Nanobody variants against the Clostridium protease Prp

The target was the ribosomal processing cysteine protease Prp from Clostridium.

Target sequence: MIEAVFNKKSDNLVSVIIKGHAESVEQGYDMVCSAVSAISQSILIGITEVLKLNIKYSLEDGFLSFSLDGIDENDILKCQVLMKTMLLGLKSIEISFSEYIVVKEVEEV

Starting nanobody, numbered sequentially along the chain: QLQLVESGGGLVQAGGSMRLSCAASRNIFTTPMGWHRQAPGKQRELVAKIFLRQPDYADSVKGRFTISRDNTKNTVYLQMNSLKVEDTAVYYCAAKLRLFGPAYWGQGTQVTVSS

In silico complex, binder last:
């Protein structure tokens, strides 16, 4: 199962961690992995290449994370269209493929 | 049908330098790319990876190896400096087209570091 966890701070999405299994024995899981990969990497590209923001991210087998920690509030606000698009896009996949993905939102203290 | 072709391997003396190249058959600008190596009797291990402008390195090669990319040539490089005998391995180029899927691999290029 793929788990996507978005962290919120004062109504802003400020980080995401996506975990999954590297191996897939099921066609449905493989399709969801491809969709999640396309969406999440596209959003990261939007932040780094379109908005030109230098953020910390990690991209490993079965794991993606990135954080807006360390950039100013104006730049965090610029990212919110992209971050919310990612959240809603993954939730749309979760509705149709709840066996393969769960999407969570958590508040940072 | 992504194809990856490594080149630049060979024999080098310890303390020397070598540059590996990985030519891709397609544009790889937005594709996570990496170098792995497999020494005799050992499992394949990550050496370096790059996505967009962010490189990352295994601890054993930090400060000695540099991964880079030439987007006009669809090529990824591994510059290896201060080579050690324990760097002897087959070096493989890898591409991840999906976050949670199998990597695409090149054929490998042998690097032999002699004392």

All structures and binding outcomes here were computed predictions, not measurements.

The first candidate carried Leu52Asn/Gln54Lys in the binder's CDR2 loop. Leu52 had rested on target Ile45, while Gln54 lay against target Tyr57 and hydrogen-bonded to its backbone. The pair was expected to reduce affinity, so the starting sequence remained the working design. No reliable binding pose emerged. Losing nonpolar contact may have mattered, but neither edit was tested alone.

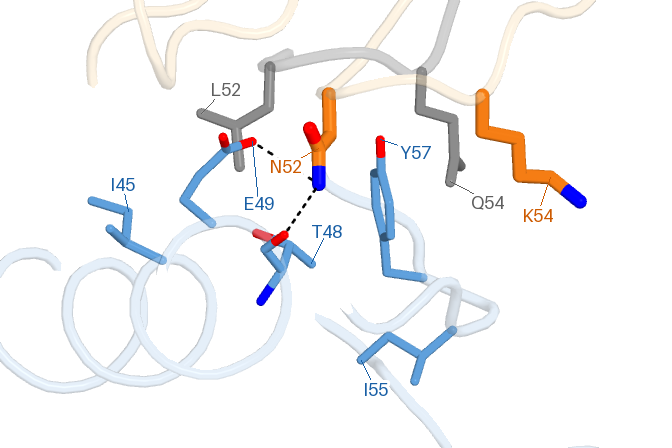
Leu52Asn/Gln54Lys near target Ile45, Glu49 and Tyr57, with old side chains in gray, new ones in orange and target residues in blue. Each close-up shows one of several predicted models, with close polar atoms joined by dashes; the discussion ignores those that don't recur across predictions.

Next came Leu97Pro in CDR3, where the leucine had no consistent contact with the target. Expected affinity was essentially unchanged, and the edit was set aside. Proline only grazed target Gln41. Binder Lys49 gained a salt bridge to target Glu60, without evident benefit.

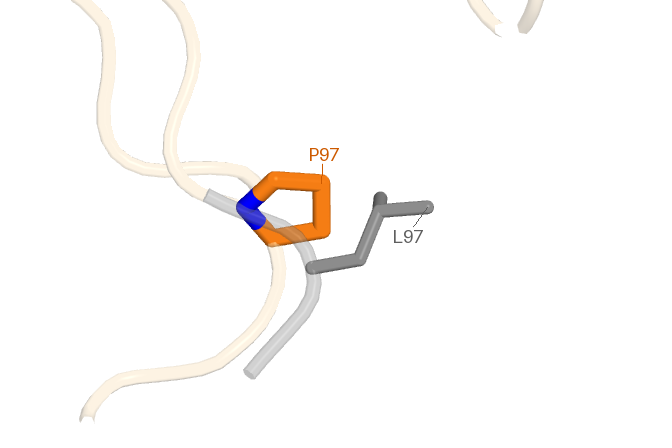
Leu97Pro, with no target residue close enough to be drawn.

Phe51Thr changed a CDR2 residue that had nestled against target Leu44, Tyr57 and Leu59, its backbone hydrogen-bonding to Tyr57. This edit was expected to reduce affinity and was dropped. The binder could not be placed with confidence, plausibly because threonine is too small and polar to cover that hydrophobic patch.

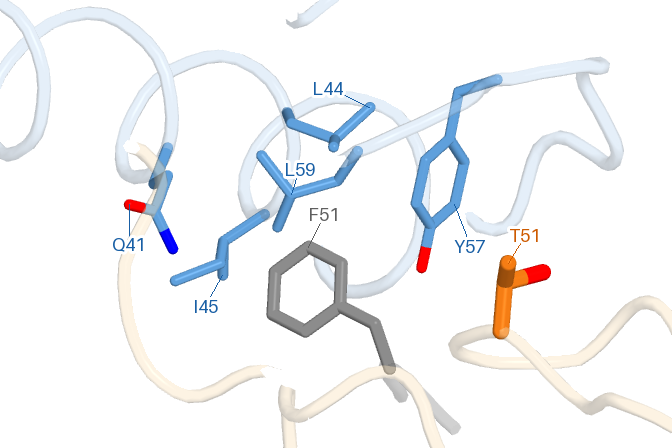
Phe51Thr with target Leu44, Tyr57 and Leu59.

In CDR3, Leu99Val shortened a side chain that had touched target Ser37, Leu59 and Leu64. It was expected to enhance affinity, and it entered the working design. Valine sat against target Ser37, Gln41 and Leu64, and its backbone traded a hydrogen bond to Ser37 for bonds to Gln41 and the backbone of Gly62. The smaller residue probably let the loop settle more closely.

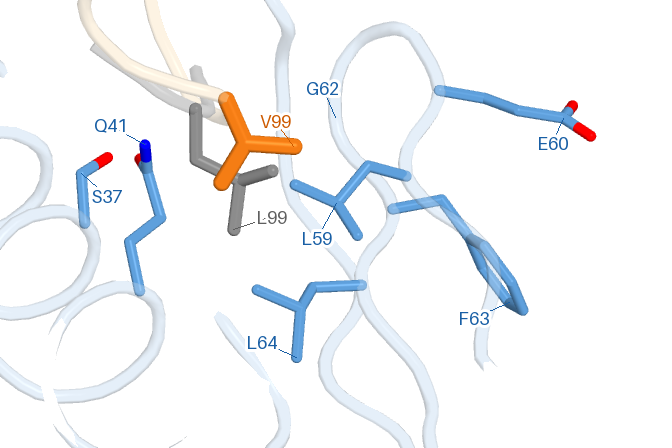
Leu99Val with target Ser37, Gln41, Gly62 and Leu64.

Phe51Leu/Val99Ile altered both hydrophobic sites. Binder Phe51 had been covering target Leu44, Ile45, Tyr57 and Leu59, and Val99 touching target Ser37, Gln41 and Leu64. Together the edits were expected to reduce affinity sharply, and neither was kept. No dependable pose was found. Both replacements were nonpolar, which suggested that shape mattered at one site or both.

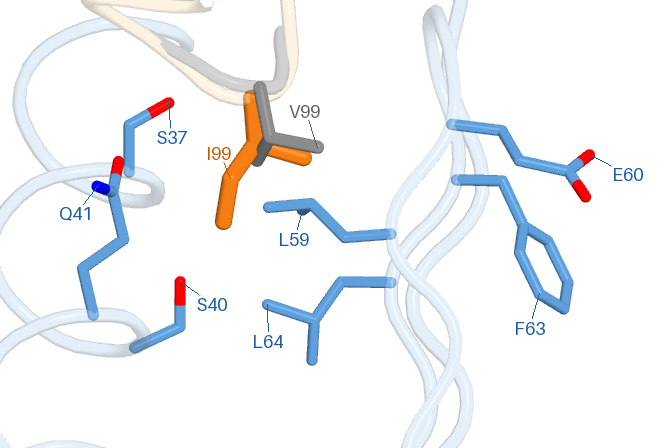
Val99Ile with target Ser37, Gln41, Leu59 and Leu64.

Phe100Asn replaced the CDR3 ring lodged in a target pocket that included Ile18, Cys33, Val36 and Phe63. A large reduction in affinity was expected, so phenylalanine stayed. The complex could no longer be modelled confidently, most likely because a small amide could not fill this largely nonpolar space.

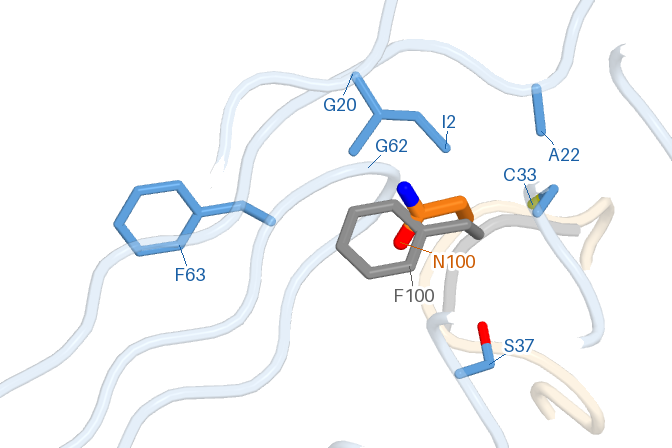
Phe100Asn with target Gly20, Cys33, Ser37 and Phe63.

Arg53Asn/Arg98Lys exchanged two binder arginines. Arg53 in CDR2 had formed a salt bridge with target Glu49 and a hydrogen bond to the Thr48 backbone, while Arg98 in CDR3 lay against target Ser34 and Ser37. Affinity was expected to stay about level, and the arginines were retained. Lysine reproduced the serine contacts, whereas asparagine only brushed the target, so the salt bridge appeared dispensable.

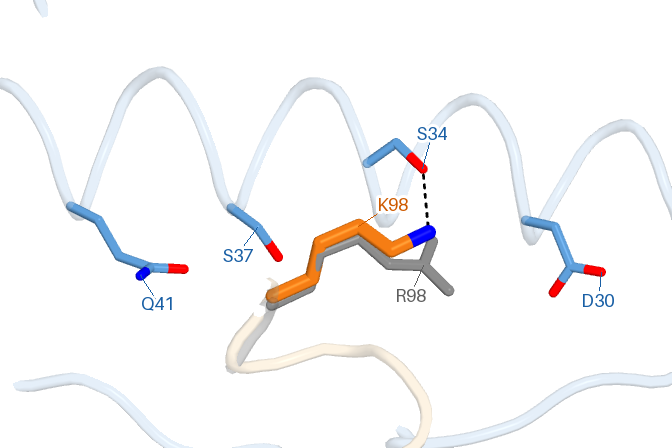
Arg98Lys with target Asp30, Ser34, Ser37 and Gln41.

With Lys96Arg, the edit fell on a CDR3 residue salt-bridged to target Asp61. Arginine was expected to enhance affinity and was carried forward. It preserved the bridge, while the backbone of binder Leu97 gained a hydrogen bond to target Gln41, and binder Val99 shifted from target Ser37 and Leu64 to Leu59 and Phe63. Perhaps the longer, broader side chain reached Asp61 from a more favorable loop position.

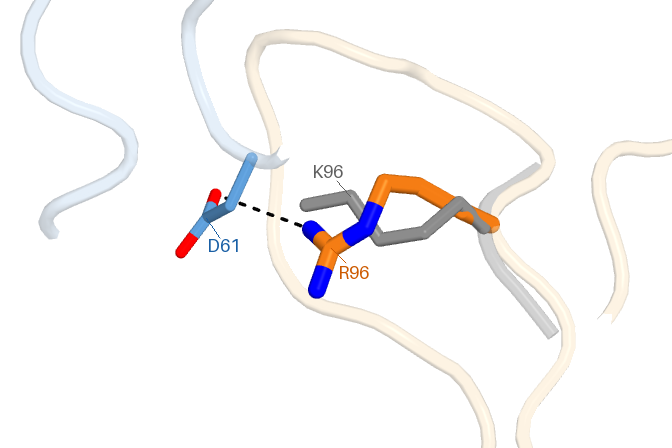
Lys96Arg with target Asp61.

Leu97Pro was then tried on this background, where the leucine's backbone bonded to target Gln41. The edit was expected to enhance affinity, and it joined the working design. Proline kept that bond, and binder Val99 regained target Leu64 in place of Phe63. Proline restricts the backbone, so it may have steadied a loop shape that arose only after the edits at binder positions 96 and 99, which would explain its earlier neutrality.

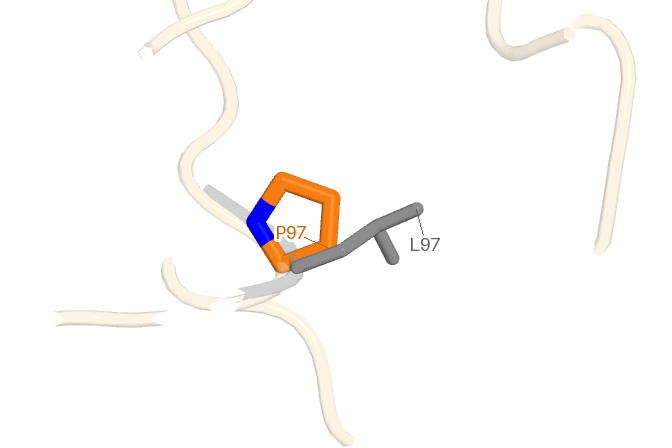
Leu97Pro, with no target residue near enough to appear.

Val99Tyr put an aromatic ring where valine had touched target Gln41, Leu59 and Leu64. This candidate was expected to reduce affinity greatly and was discarded. Tyrosine reached further, to target Ile18 and a hydrogen bond with Ser40, but binder Phe100 lost its packing against target Ser37, Phe63 and Leu64. The added bulk seemed to push its neighbor out of position.

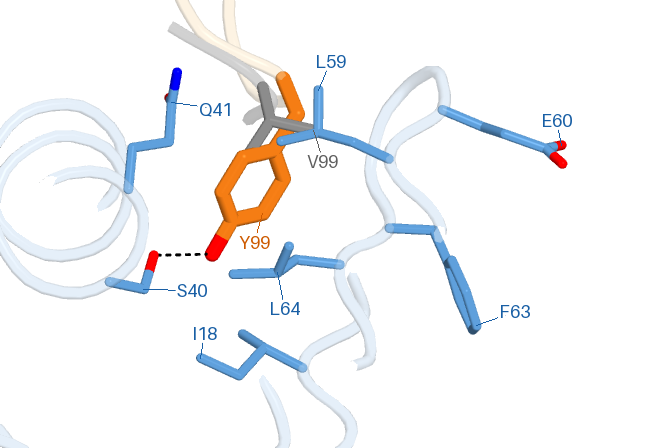
Val99Tyr with target Ile18, Ser40, Gln41 and Leu64.

Pro97Thr replaced the proline whose backbone bonded to target Gln41. The expectation was reduced affinity, so proline remained. Threonine lost the bond and scarcely reached Gln41, consistent with a more flexible loop holding that contact less well.

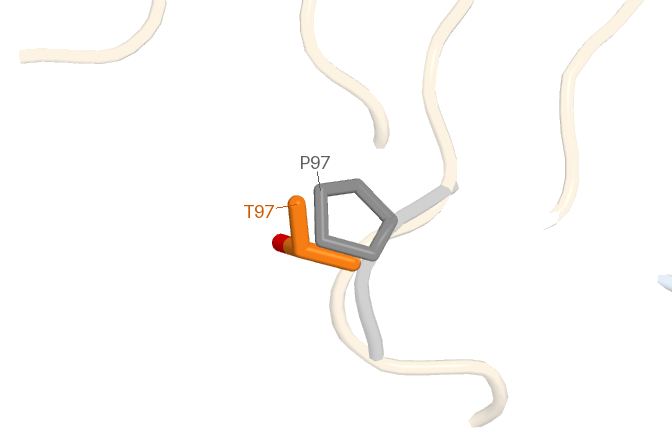
Pro97Thr, with no target residue within drawing distance.

Val99Ser/Phe100Asn made two adjacent CDR3 residues polar. Valine had leaned on target Gln41, Leu59 and Leu64, and phenylalanine had filled the pocket around target Ile18 and Cys33. The combination was expected to reduce affinity severely and was not adopted. Serine kept only a backbone bond to target Gln41, while asparagine touched target Cys33 and hydrogen-bonded to His21. These contacts apparently could not replace the buried nonpolar surface.

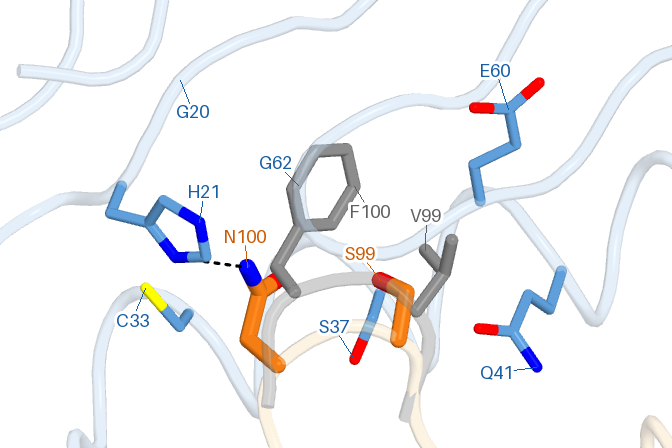
Val99Ser/Phe100Asn with target His21, Cys33, Gln41 and Gly62.

In CDR1, Pro32His changed a residue that had only skimmed target Gln41 and Leu59. Histidine was expected to reduce affinity and was left out. It pressed against target Leu59, but binder Phe100 lost touch with target Phe63 and Leu64. A polar ring may have suited Leu59 poorly, or disturbed the seating of CDR3.

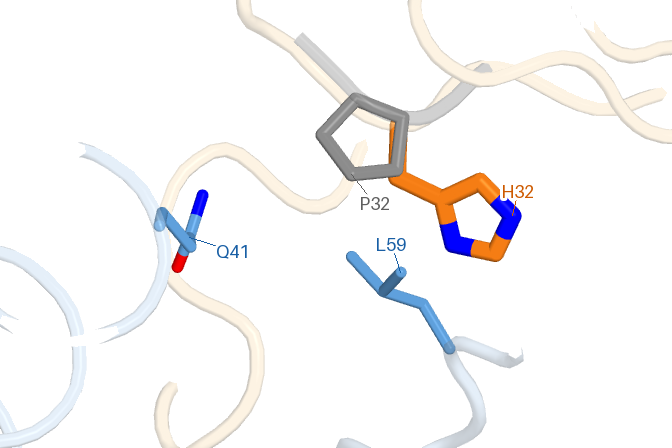
Pro32His with target Gln41 and Leu59.

Val99Ser was also tested alone, at the valine contacting target Gln41, Leu59 and Leu64. It was expected to reduce affinity, leaving the working design as it was. Serine preserved the backbone bonds to target Gln41 and Gly62 and added a side-chain bond to Gln41, but the packing disappeared. Nonpolar contact seemed worth more here than another hydrogen bond.

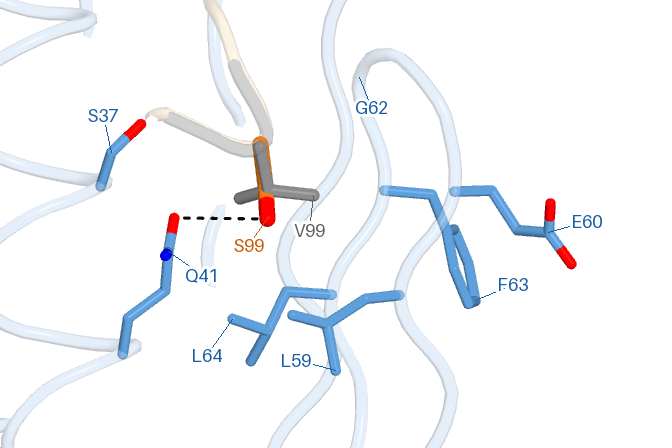
Val99Ser with target Gln41, Leu59, Gly62 and Leu64.

Thr31Ile/Pro32Leu edited CDR1, where Thr31 had no lasting target contact and Pro32 lightly touched target Gln41 and Leu59. The pair was expected to enhance affinity, and both edits were kept. Ile31 still made no steady contact, while Leu32 settled against target Leu59 and Glu60. That added packing was a plausible cause, although no candidate separated the two edits.

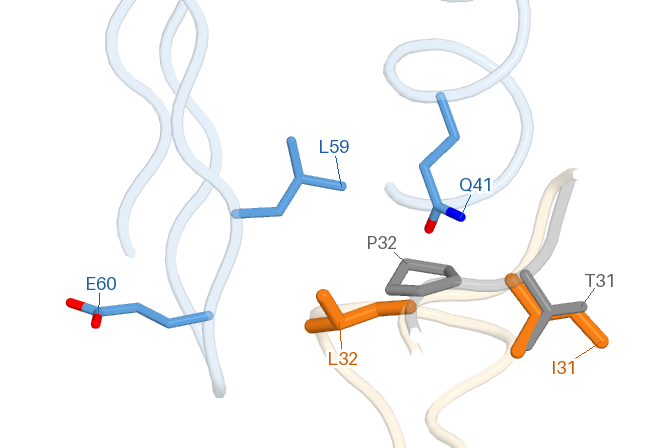
Thr31Ile/Pro32Leu with target Gln41, Leu59 and Glu60.

Phe51Trp enlarged the CDR2 ring lying on target Leu44, Tyr57 and Leu59. No appreciable change in affinity was expected, and phenylalanine was retained. Tryptophan held the same contacts and also reached target Ile45, suggesting that either aromatic ring covered the patch adequately.

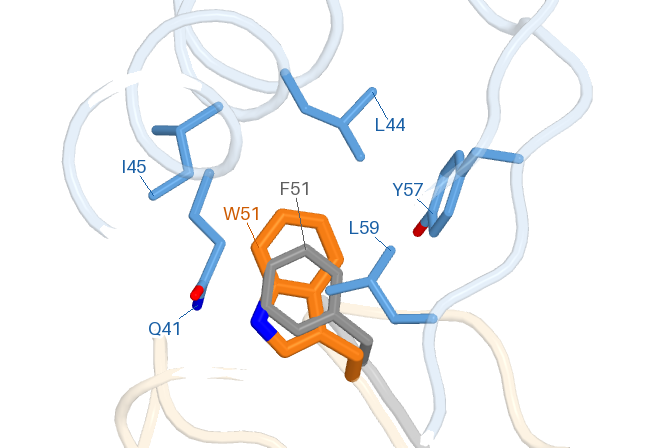
Phe51Trp with target Leu44, Ile45, Tyr57 and Leu59.

Arg96Asp reversed the charge of the CDR3 residue paired with target Asp61. The reversal was expected to reduce affinity and was not carried forward. The salt bridge gave way to two neighboring negative charges, which presumably repelled each other.

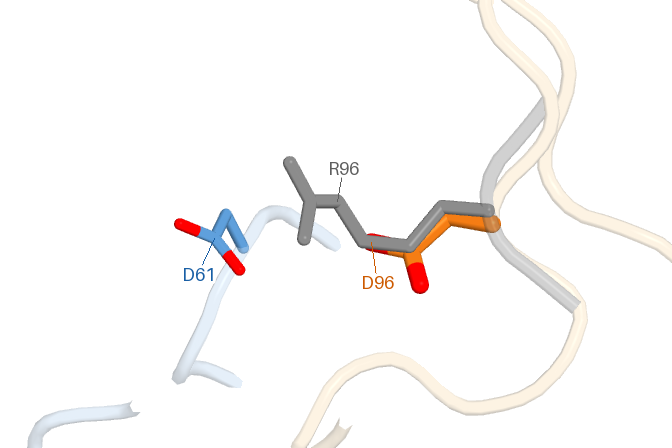
Arg96Asp with target Asp61.

The best design overall carried Thr31Ile/Pro32Leu/Lys96Arg/Leu97Pro/Leu99Val. Together these edits were expected to enhance affinity greatly over the start, and the interface was predicted with confidence.

Final sequence: QLQLVESGGGLVQAGGSMRLSCAASRNIFTILMGWHRQAPGKQRELVAKIFLRQPDYADSVKGRFTISRDNTKNTVYLQMNSLKVEDTAVYYCAARPRVFGPAYWGQGTQVTVSS

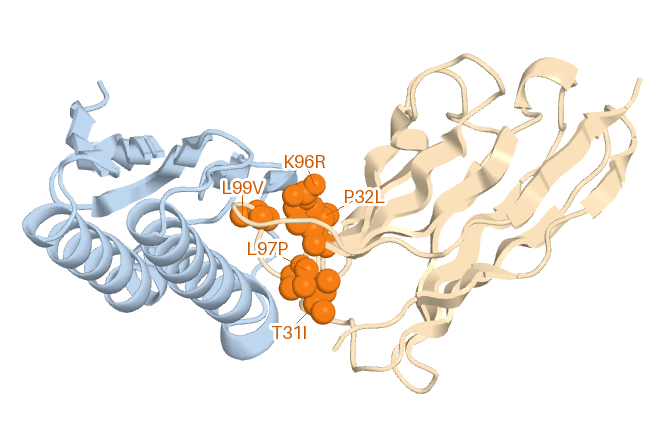
The whole final complex, with the target in pale blue, the binder in pale orange and side chains that differ from the start as orange spheres.

Against this target, the predictions favored a binder with two hydrophobic anchors. In CDR3, Phe100 filled the pocket around target Ile18, Cys33, Val36 and Phe63, beside a small nonpolar Val99 whose backbone bonded to target Gln41 and Gly62. In CDR2, position 51 called for an aromatic ring, phenylalanine or tryptophan, over target Leu44, Tyr57 and Leu59.

Around those anchors, the predictions favored binder Arg96 opposite target Asp61, Pro97 once Arg96 and Val99 were present, and the Ile31 and Leu32 pair, with the leucine against target Leu59. They tolerated asparagine at binder position 53 together with lysine at 98. They argued against small polar residues at binder positions 51, 99 and 100, a bulky ring at 99, a negative charge at 96, threonine at 97, histidine at 32, and the paired edits Leu52Asn/Gln54Lys and Phe51Leu/Val99Ile.